Client: Which surface of the target does this antibody Fv cover? The target is a YhbY family RNA-binding protein from a Clostridiales bacterium.

Target sequence: MELKGKQRAYLRSLANNLDTILYVGKDGITDNIIREANDLLDKRELIKCAVQQNAPLSAKEAIIELCDRTSASPVQTIGRRFTIYRQNEEEPVITLP

Starting Fv: VH: QVQLVQSGAEVKKPGSSVKVSCKASGGSIGNFKISWVRQAPGQGLEWMGWIIPVYGKTNYAQKFQGRVIITADESSNTAYMELNSLKSEDTAVYYCAKLNETGPGDGDDDEINALLIWGQGTMVTVSS VL: DIVLTQTPLSLPVSLGDQASISCRSSQSLLYSDGYTYLHWYLQKPGQSPKLLIYKVSNLFSGVPDRFSGSGSGTDFTLKISRVEAEDLGVYFCSQTDDIGRLTFGAGTKLELK

Structure prediction before any mutation:
Amino acid sequence: MELKGKQRAYLRSLANNLDTILYVGKDGITDNIIREANDLLDKRELIKCAVQQNAPLSAKEAIIELCDRTSASPVQTIGRRFTIYRQNEEEPVITLP
Amino acid sequence: QVQLVQSGAEVKKPGSSVKVSCKASGGSIGNFKISWVRQAPGQGLEWMGWIIPVYGKTNYAQKFQGRVIITADESSNTAYMELNSLKSEDTAVYYCAKLNETGPGDGDDDEINALLIWGQGTMVTVSS
Amino acid sequence: DIVLTQTPLSLPVSLGDQASISCRSSQSLLYSDGYTYLHWYLQKPGQSPKLLIYKVSNLFSGVPDRFSGSGSGTDFTLKISRVEAEDLGVYFCSQTDDIGRLTFGAGTKLELK
């Protein structure tokens, strides 16, 4: 759950090549968004998200709430985009240093 | 380097359907957002929709809602666009293209959100 | 839907002329992140479109500096300082919204008179 400095730096290097696959809209972090995030984290472990222009919270606020609700680890926030990580302990995809 | 290669030209009758494939190389389609864009002869470009293959989530332009189905198969690294109930005005070249959120510069300073990588196009002719 | 209106639709030129193409949006393209995702593509005969200019004024890699883009809000312009034969084709403006949806202008055909 808690990322070490080397682990976070490695995940940030991977995230540079990710496109946004989860969008937070006008209703913020809904139960549906949490379910979508859990499914995507299970498949990819590392996902990039964005808050839309009409969202009621910033990317910095969204990463905190979504990580809390999904037990994911925050990786980075850049502008309206944010990246989160959660290991799939049963079928790991990413090997952390 | 990412490349997109599309299936060959098709001739279809009105009322039928067409399914165009778009195979990626140089990267996993699961990391992409793939758009489909069409161009009737001598006309402009029309965005049809996109797919996020890792999730299967789609977003369609209103004009094509109910007629277009965009899918992806990660095991074959291929996206598909199916257009149903074809009419003669659907005669067009159909392109797949990858939306790139970042360009050639530094990370967050070079956000572009543009279609950088395009397939070669697939001509679909609808005639009776 | 955001509508992009290009003028002119046809632009006959001689080689060495300056060319100017206009794109007008039905609504402001300025987003809360401070960016405007208004792009220009060139499509040569028999080819797929290629990105020339992104975010109003940034030349894409490999694009000659005779191309320039300008504008803000709803009004945008692409200029070519001296047209060369390789510049002939159809120019499209496009916009991308905050979830990756696009619209295109109708295109401007740059052709020899």

Consultant: It covers a patch of strands, loops and helices, where Ile21 and Tyr23 lie among charged residues such as Asp19, Glu36, Arg44, Arg80 and Arg81. Binder residues carry H: or L: for heavy or light chain, target residues have no prefix, and numbering is sequential along each chain. All structures and binding changes here are computational predictions, not observations.

Client: What does L:p.Ile99Pro do in CDR-L3?

Consultant: L:Ile99 rests against Tyr23 and Gln52. Predicted affinity falls sharply, and the mutant has no reliable docked position. Proline may both remove that packing and distort the loop.

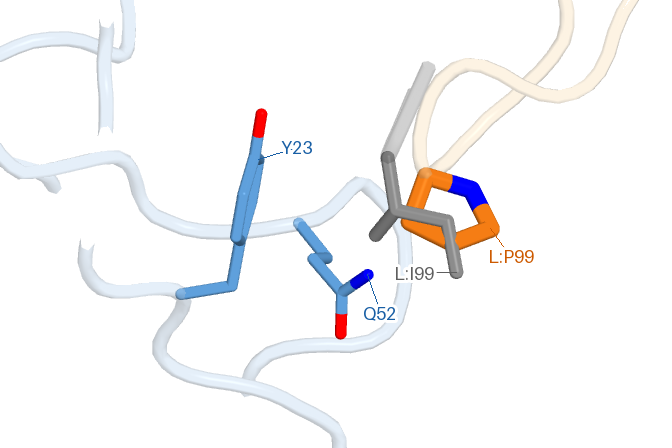
L:p.Ile99Pro beside Tyr23 and Gln52, with the old side chain gray, the new one orange and target residues blue. These views use one predicted model apiece and draw its polar contacts as dashes; the discussion ignores those that don't recur across predictions.

Client: And H:p.Ile52Arg in CDR-H2?

Consultant: H:Ile52 lies against Ile21. The mutation is predicted to diminish binding greatly. No dependable pose emerges, but a long, charged side chain probably suits this hydrophobic spot poorly.

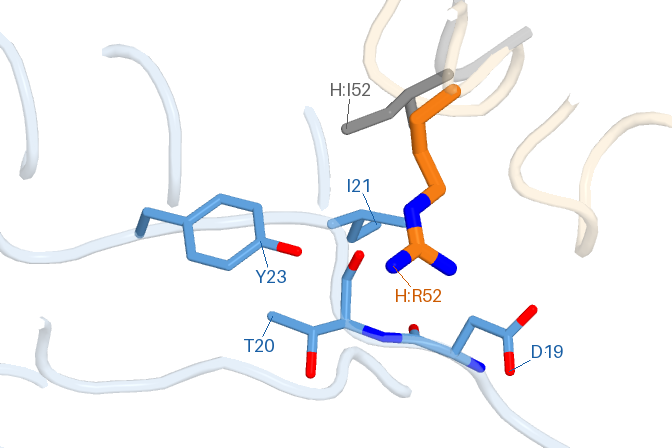
H:p.Ile52Arg near Asp19, Thr20, Ile21 and Tyr23.

Client: What about H:p.Ile52Arg/H:p.Tyr55Phe/H:p.Leu99Ile/L:p.Asp33Ile?

Consultant: H:Ile52 meets Ile21, while H:Tyr55 touches Leu40 and hydrogen-bonds to Glu36. H:Leu99 in CDR-H3 grazes Asp19, and L:Asp33 in CDR-L1 forms a salt bridge with Arg80. The combination is computed to be strongly unfavorable, leaving the complex uncertain. The arginine alone could explain that, so the others cannot be judged.

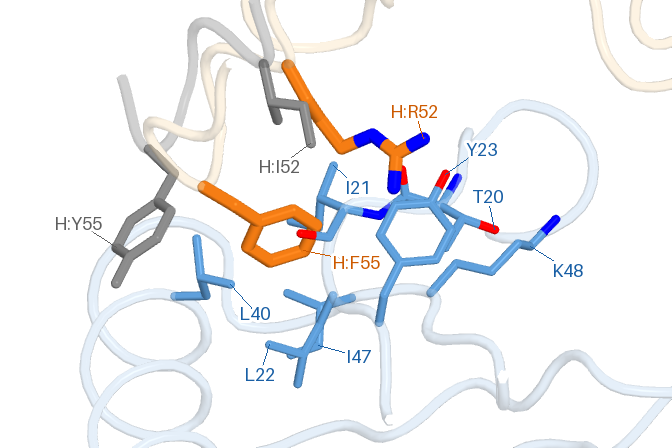
H:p.Ile52Arg/H:p.Tyr55Phe near Ile21, Tyr23 and Leu40.

Client: How does H:p.Glu111Asp fare in CDR-H3?

Consultant: H:Glu111 forms salt bridges with Arg80 and Arg81. Predicted affinity falls, and the new contacts cannot be placed reliably. The shorter side chain may hold its charge where it pairs poorly.

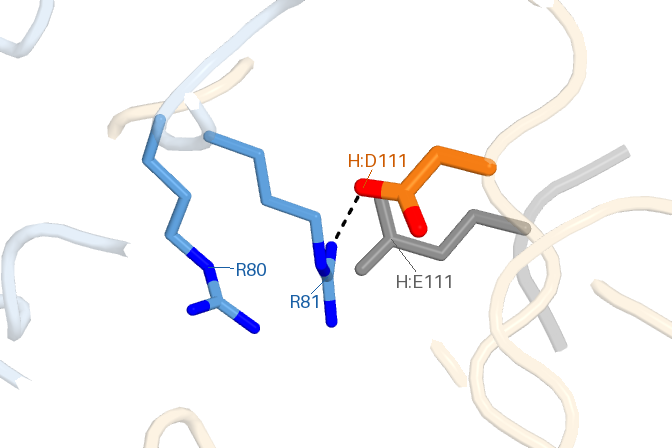
H:p.Glu111Asp beside Arg80 and Arg81.

Client: And H:p.Asp109Tyr, in the same loop?

Consultant: H:Asp109 has no lasting target contact. This mutation is predicted to boost binding, so the mutant becomes the template, the design that later mutations build on. The tyrosine settles against Ile78, and H:Glu111 now packs against Arg81, although H:Asn113 loses its hydrogen bond there. Covering hydrophobic Ile78 probably supplies the gain.

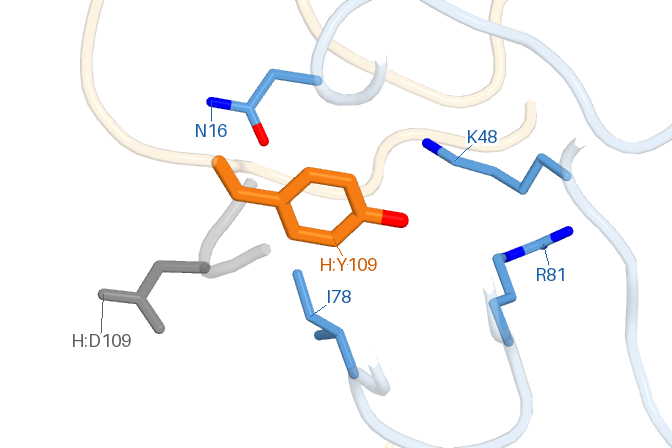
H:p.Asp109Tyr with Asn16, Lys48, Ile78 and Arg81.

Client: What happens with H:p.Gly30Tyr/H:p.Ile52Leu/H:p.Val54Met/L:p.Asp98Asn?

Consultant: H:Gly30 in CDR-H1 skims Arg44, H:Ile52 touches Ile21, and H:Val54 touches both. L:Asp98 in CDR-L3 contacts Gln52 and makes backbone-mediated hydrogen bonds with Gln53 and Arg80. Predicted affinity falls steeply, with no trustworthy pose. Larger or reshaped side chains may crowd Ile21 and Arg44, but no single mutation can be blamed.

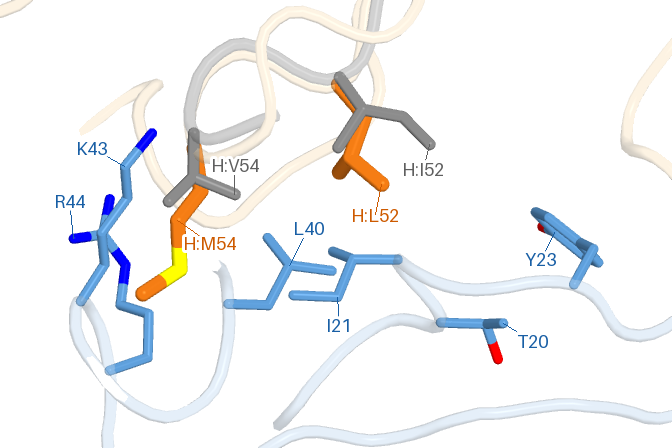
H:p.Ile52Leu/H:p.Val54Met near Ile21, Leu40, Lys43 and Arg44.

Client: What about H:p.Glu111Leu?

Consultant: In the template, H:Glu111 packs against Arg81 and pairs with its charge. The swap is computed to be favorable and is carried forward. Leucine keeps the packing, while H:Tyr55 gains a hydrogen bond to the Ile21 backbone and H:Asp108 bonds with Asn16. The salt bridge appears dispensable, perhaps because leucine can lie along arginine without the cost of stripping water from a carboxylate.

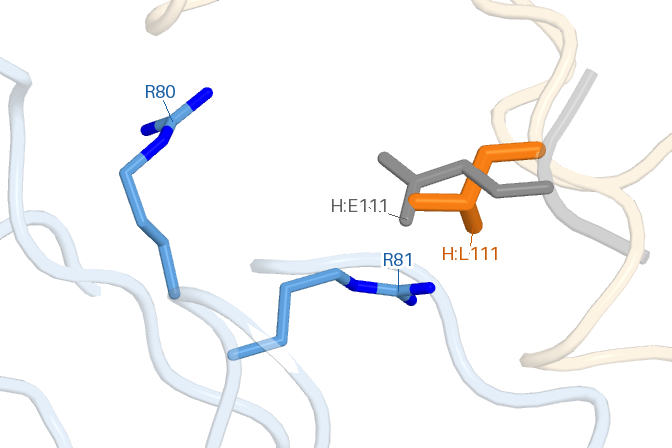
H:p.Glu111Leu beside Arg80 and Arg81.

Client: And H:p.Tyr109Met?

Consultant: H:Tyr109 covers Ile78. Methionine is predicted to diminish binding, so tyrosine stays. The new side chain finds no steady partner, and H:Glu101 loses a hydrogen bond to Tyr23 while gaining contact with Arg81. A rigid ring probably covers Ile78 better than a flexible chain.

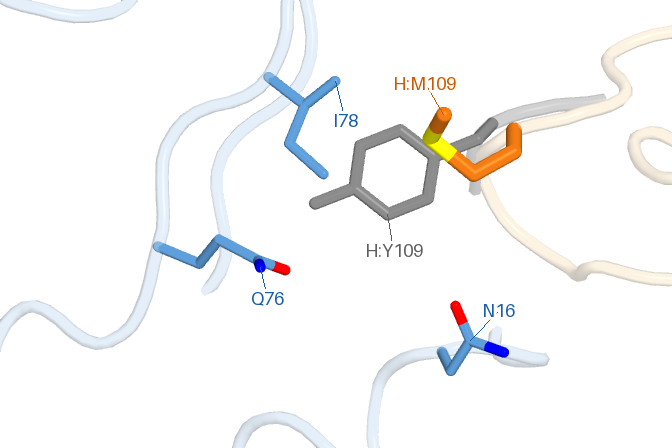
H:p.Tyr109Met with Asn16, Gln76 and Ile78.

Client: How about H:p.Asn100Ser/H:p.Gly103Leu/H:p.Asp106Gly/L:p.Ser32Asp?

Consultant: In CDR-H3, H:Asn100 and H:Gly103 lack stable contacts, and H:Asp106 brushes Asn16. L:Ser32 in CDR-L1 hydrogen-bonds to Gln53 through its backbone. Predicted affinity rises, and all four mutations enter the template.

L:Asp32 keeps that bond, packs against Gln53 and forms a salt bridge with Arg80. The H:Gly106 backbone bonds to Asn16, H:Ser100 grazes Asp19, and H:Leu103 has no regular partner. H:Glu101 loses its bond to Tyr23. The Arg80 and Asn16 contacts plausibly help, though no mutation is tested alone.

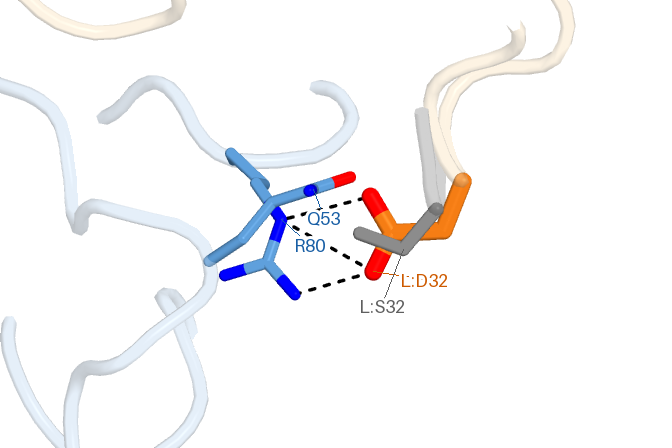
L:p.Ser32Asp beside Gln53 and Arg80.

Client: What does H:p.Leu111Asn do?

Consultant: H:Leu111 leans on Arg81. Predicted affinity is about the same, and the template keeps leucine. Asparagine hardly reaches Arg81, and H:Asp108 loses its salt bridge there. New packing of H:Lys57 against Glu36 and L:Asp33 against Arg80 may compensate. Being uncharged may matter more here than being hydrophobic.

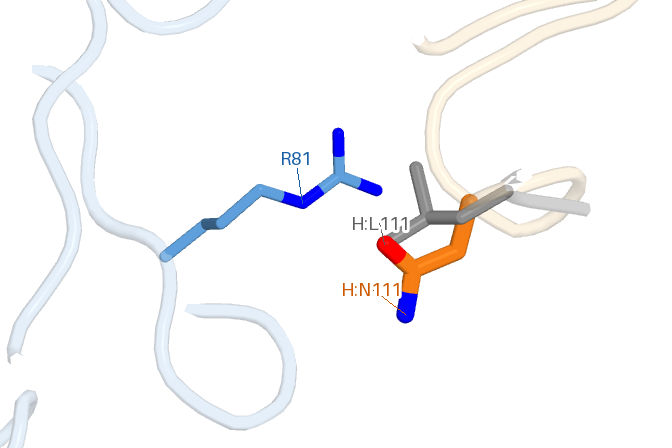
H:p.Leu111Asn beside Arg81.

Client: And H:p.Lys33Asn in CDR-H1?

Consultant: H:Lys33 hydrogen-bonds to Tyr23. The change is computed to be unfavorable. Asparagine only brushes Tyr23, probably being too short to keep the bond. Neighboring residues gain contacts with Arg44, Tyr23 and Ile21, apparently without making up the loss.

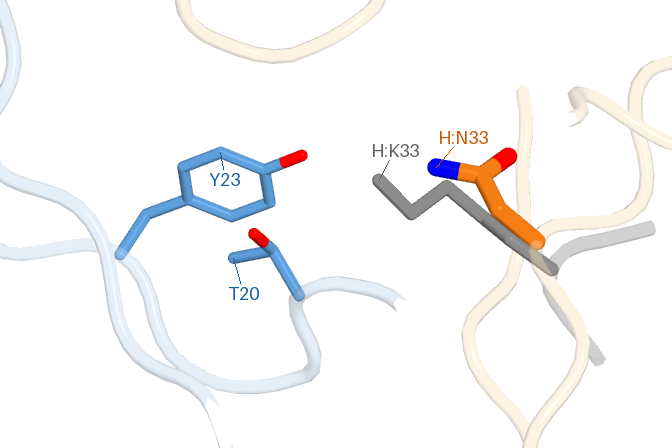
H:p.Lys33Asn with Thr20 and Tyr23.

Client: What about H:p.Ser28Phe, also in CDR-H1?

Consultant: H:Ser28 makes no consistent contact. Predicted binding holds level, so serine remains. The ring just grazes Arg44, probably too peripherally to matter.

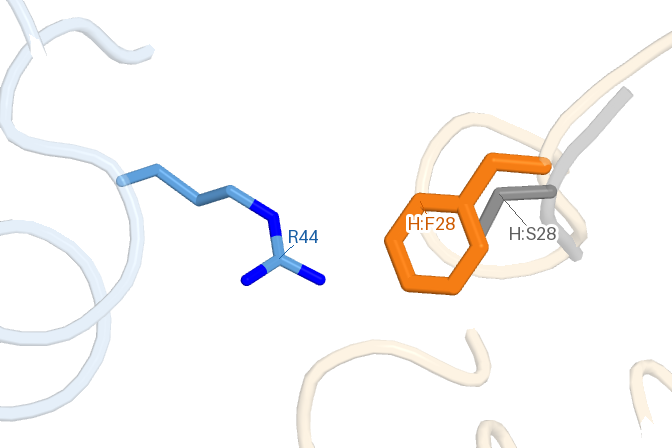
H:p.Ser28Phe near Arg44.

Client: And H:p.Thr102Ser in CDR-H3?

Consultant: H:Thr102 lightly touches Asp19. The mutation is computed to be roughly neutral and is not kept. Serine loses that touch, which presumably contributes little.

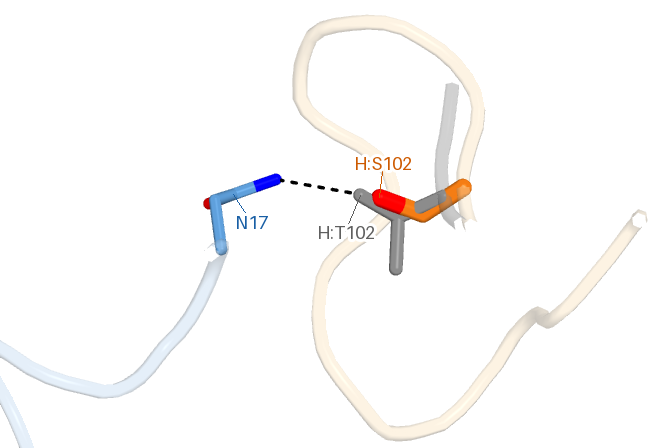
H:p.Thr102Ser near Asn17.

Client: How does H:p.Asp108Trp fare?

Consultant: H:Asp108 in CDR-H3 sits against Asn16 and Ile78 and forms salt bridges with Lys48 and Arg81. Predicted affinity scarcely moves, and aspartate stays. Tryptophan touches the same residues, extends to Gln76, Phe82 and Thr83, and bonds to Arg81 through its backbone. The broader packing may simply offset the lost salt bridges.

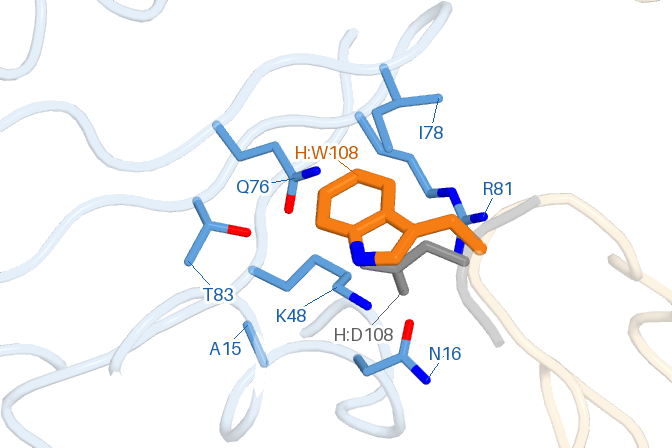
H:p.Asp108Trp among Asn16, Lys48, Gln76, Ile78, Arg81 and Thr83.

Client: And its neighbor, H:p.Gly107Thr?

Consultant: H:Gly107 has only a glancing contact with Asn16. Computed binding is essentially unchanged, so the template stands. Threonine makes the same faint contact, suggesting it has little to grip.

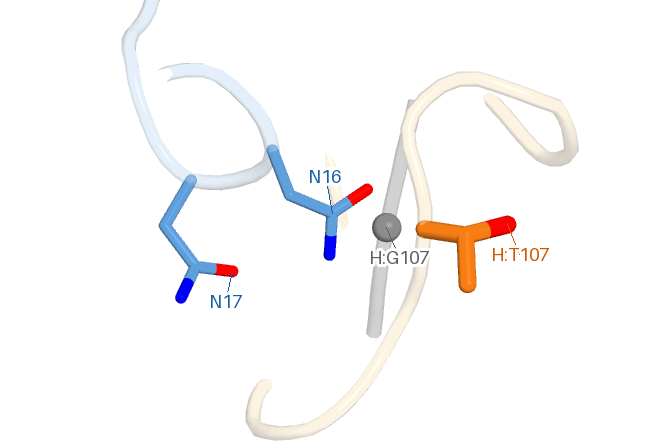
H:p.Gly107Thr near Asn16 and Asn17.

Client: Which design comes out best?

Consultant: The template carrying H:p.Asn100Ser/H:p.Gly103Leu/H:p.Asp106Gly/H:p.Asp109Tyr/H:p.Glu111Leu/L:p.Ser32Asp. Its predicted binding is far better than that of the starting Fv, and its interface is modelled with confidence.

Final Fv: VH: QVQLVQSGAEVKKPGSSVKVSCKASGGSIGNFKISWVRQAPGQGLEWMGWIIPVYGKTNYAQKFQGRVIITADESSNTAYMELNSLKSEDTAVYYCAKLSETLPGGGDYDLINALLIWGQGTMVTVSS VL: DIVLTQTPLSLPVSLGDQASISCRSSQSLLYDDGYTYLHWYLQKPGQSPKLLIYKVSNLFSGVPDRFSGSGSGTDFTLKISRVEAEDLGVYFCSQTDDIGRLTFGAGTKLELK

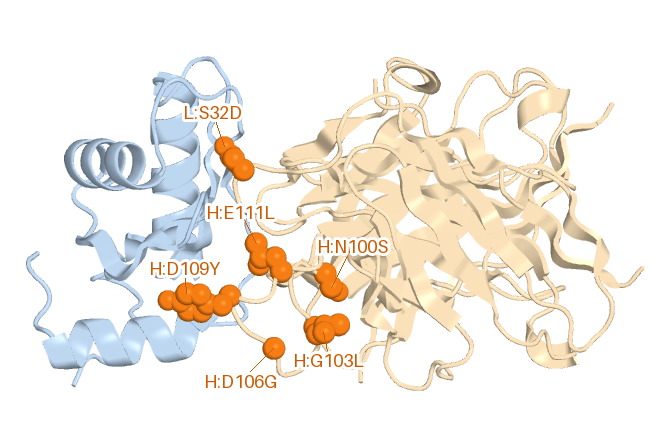
The final complex, with the target pale blue, the binder pale orange and side chains that differ from the start as orange spheres.

Client: So what does this target want from a binder?

Consultant: Around Ile21 and Tyr23, the predictions favor keeping the branched hydrophobic H:Ile52 and L:Ile99 and the long hydrogen-bond donor H:Lys33. In CDR-H3 they favor an aromatic ring at H:109 over Ile78 and an uncharged residue at H:111 beside Arg81.

The modelled interface also matches charges: L:Asp32 meets Arg80, H:Glu101 and H:Asp108 meet Arg81, framework H:Glu74 meets Arg44, and H:Lys57 and H:Lys98 meet Glu36 and Asp19, respectively. Tryptophan serves about as well at H:108, and the mutations tried at H:28, H:102 and H:107 make little difference.

The predictions argue against arginine at H:52, proline at L:99, asparagine at H:33, methionine at H:109 and aspartate at H:111. A nearby target arginine is not, by itself, a reason to choose an acidic side chain.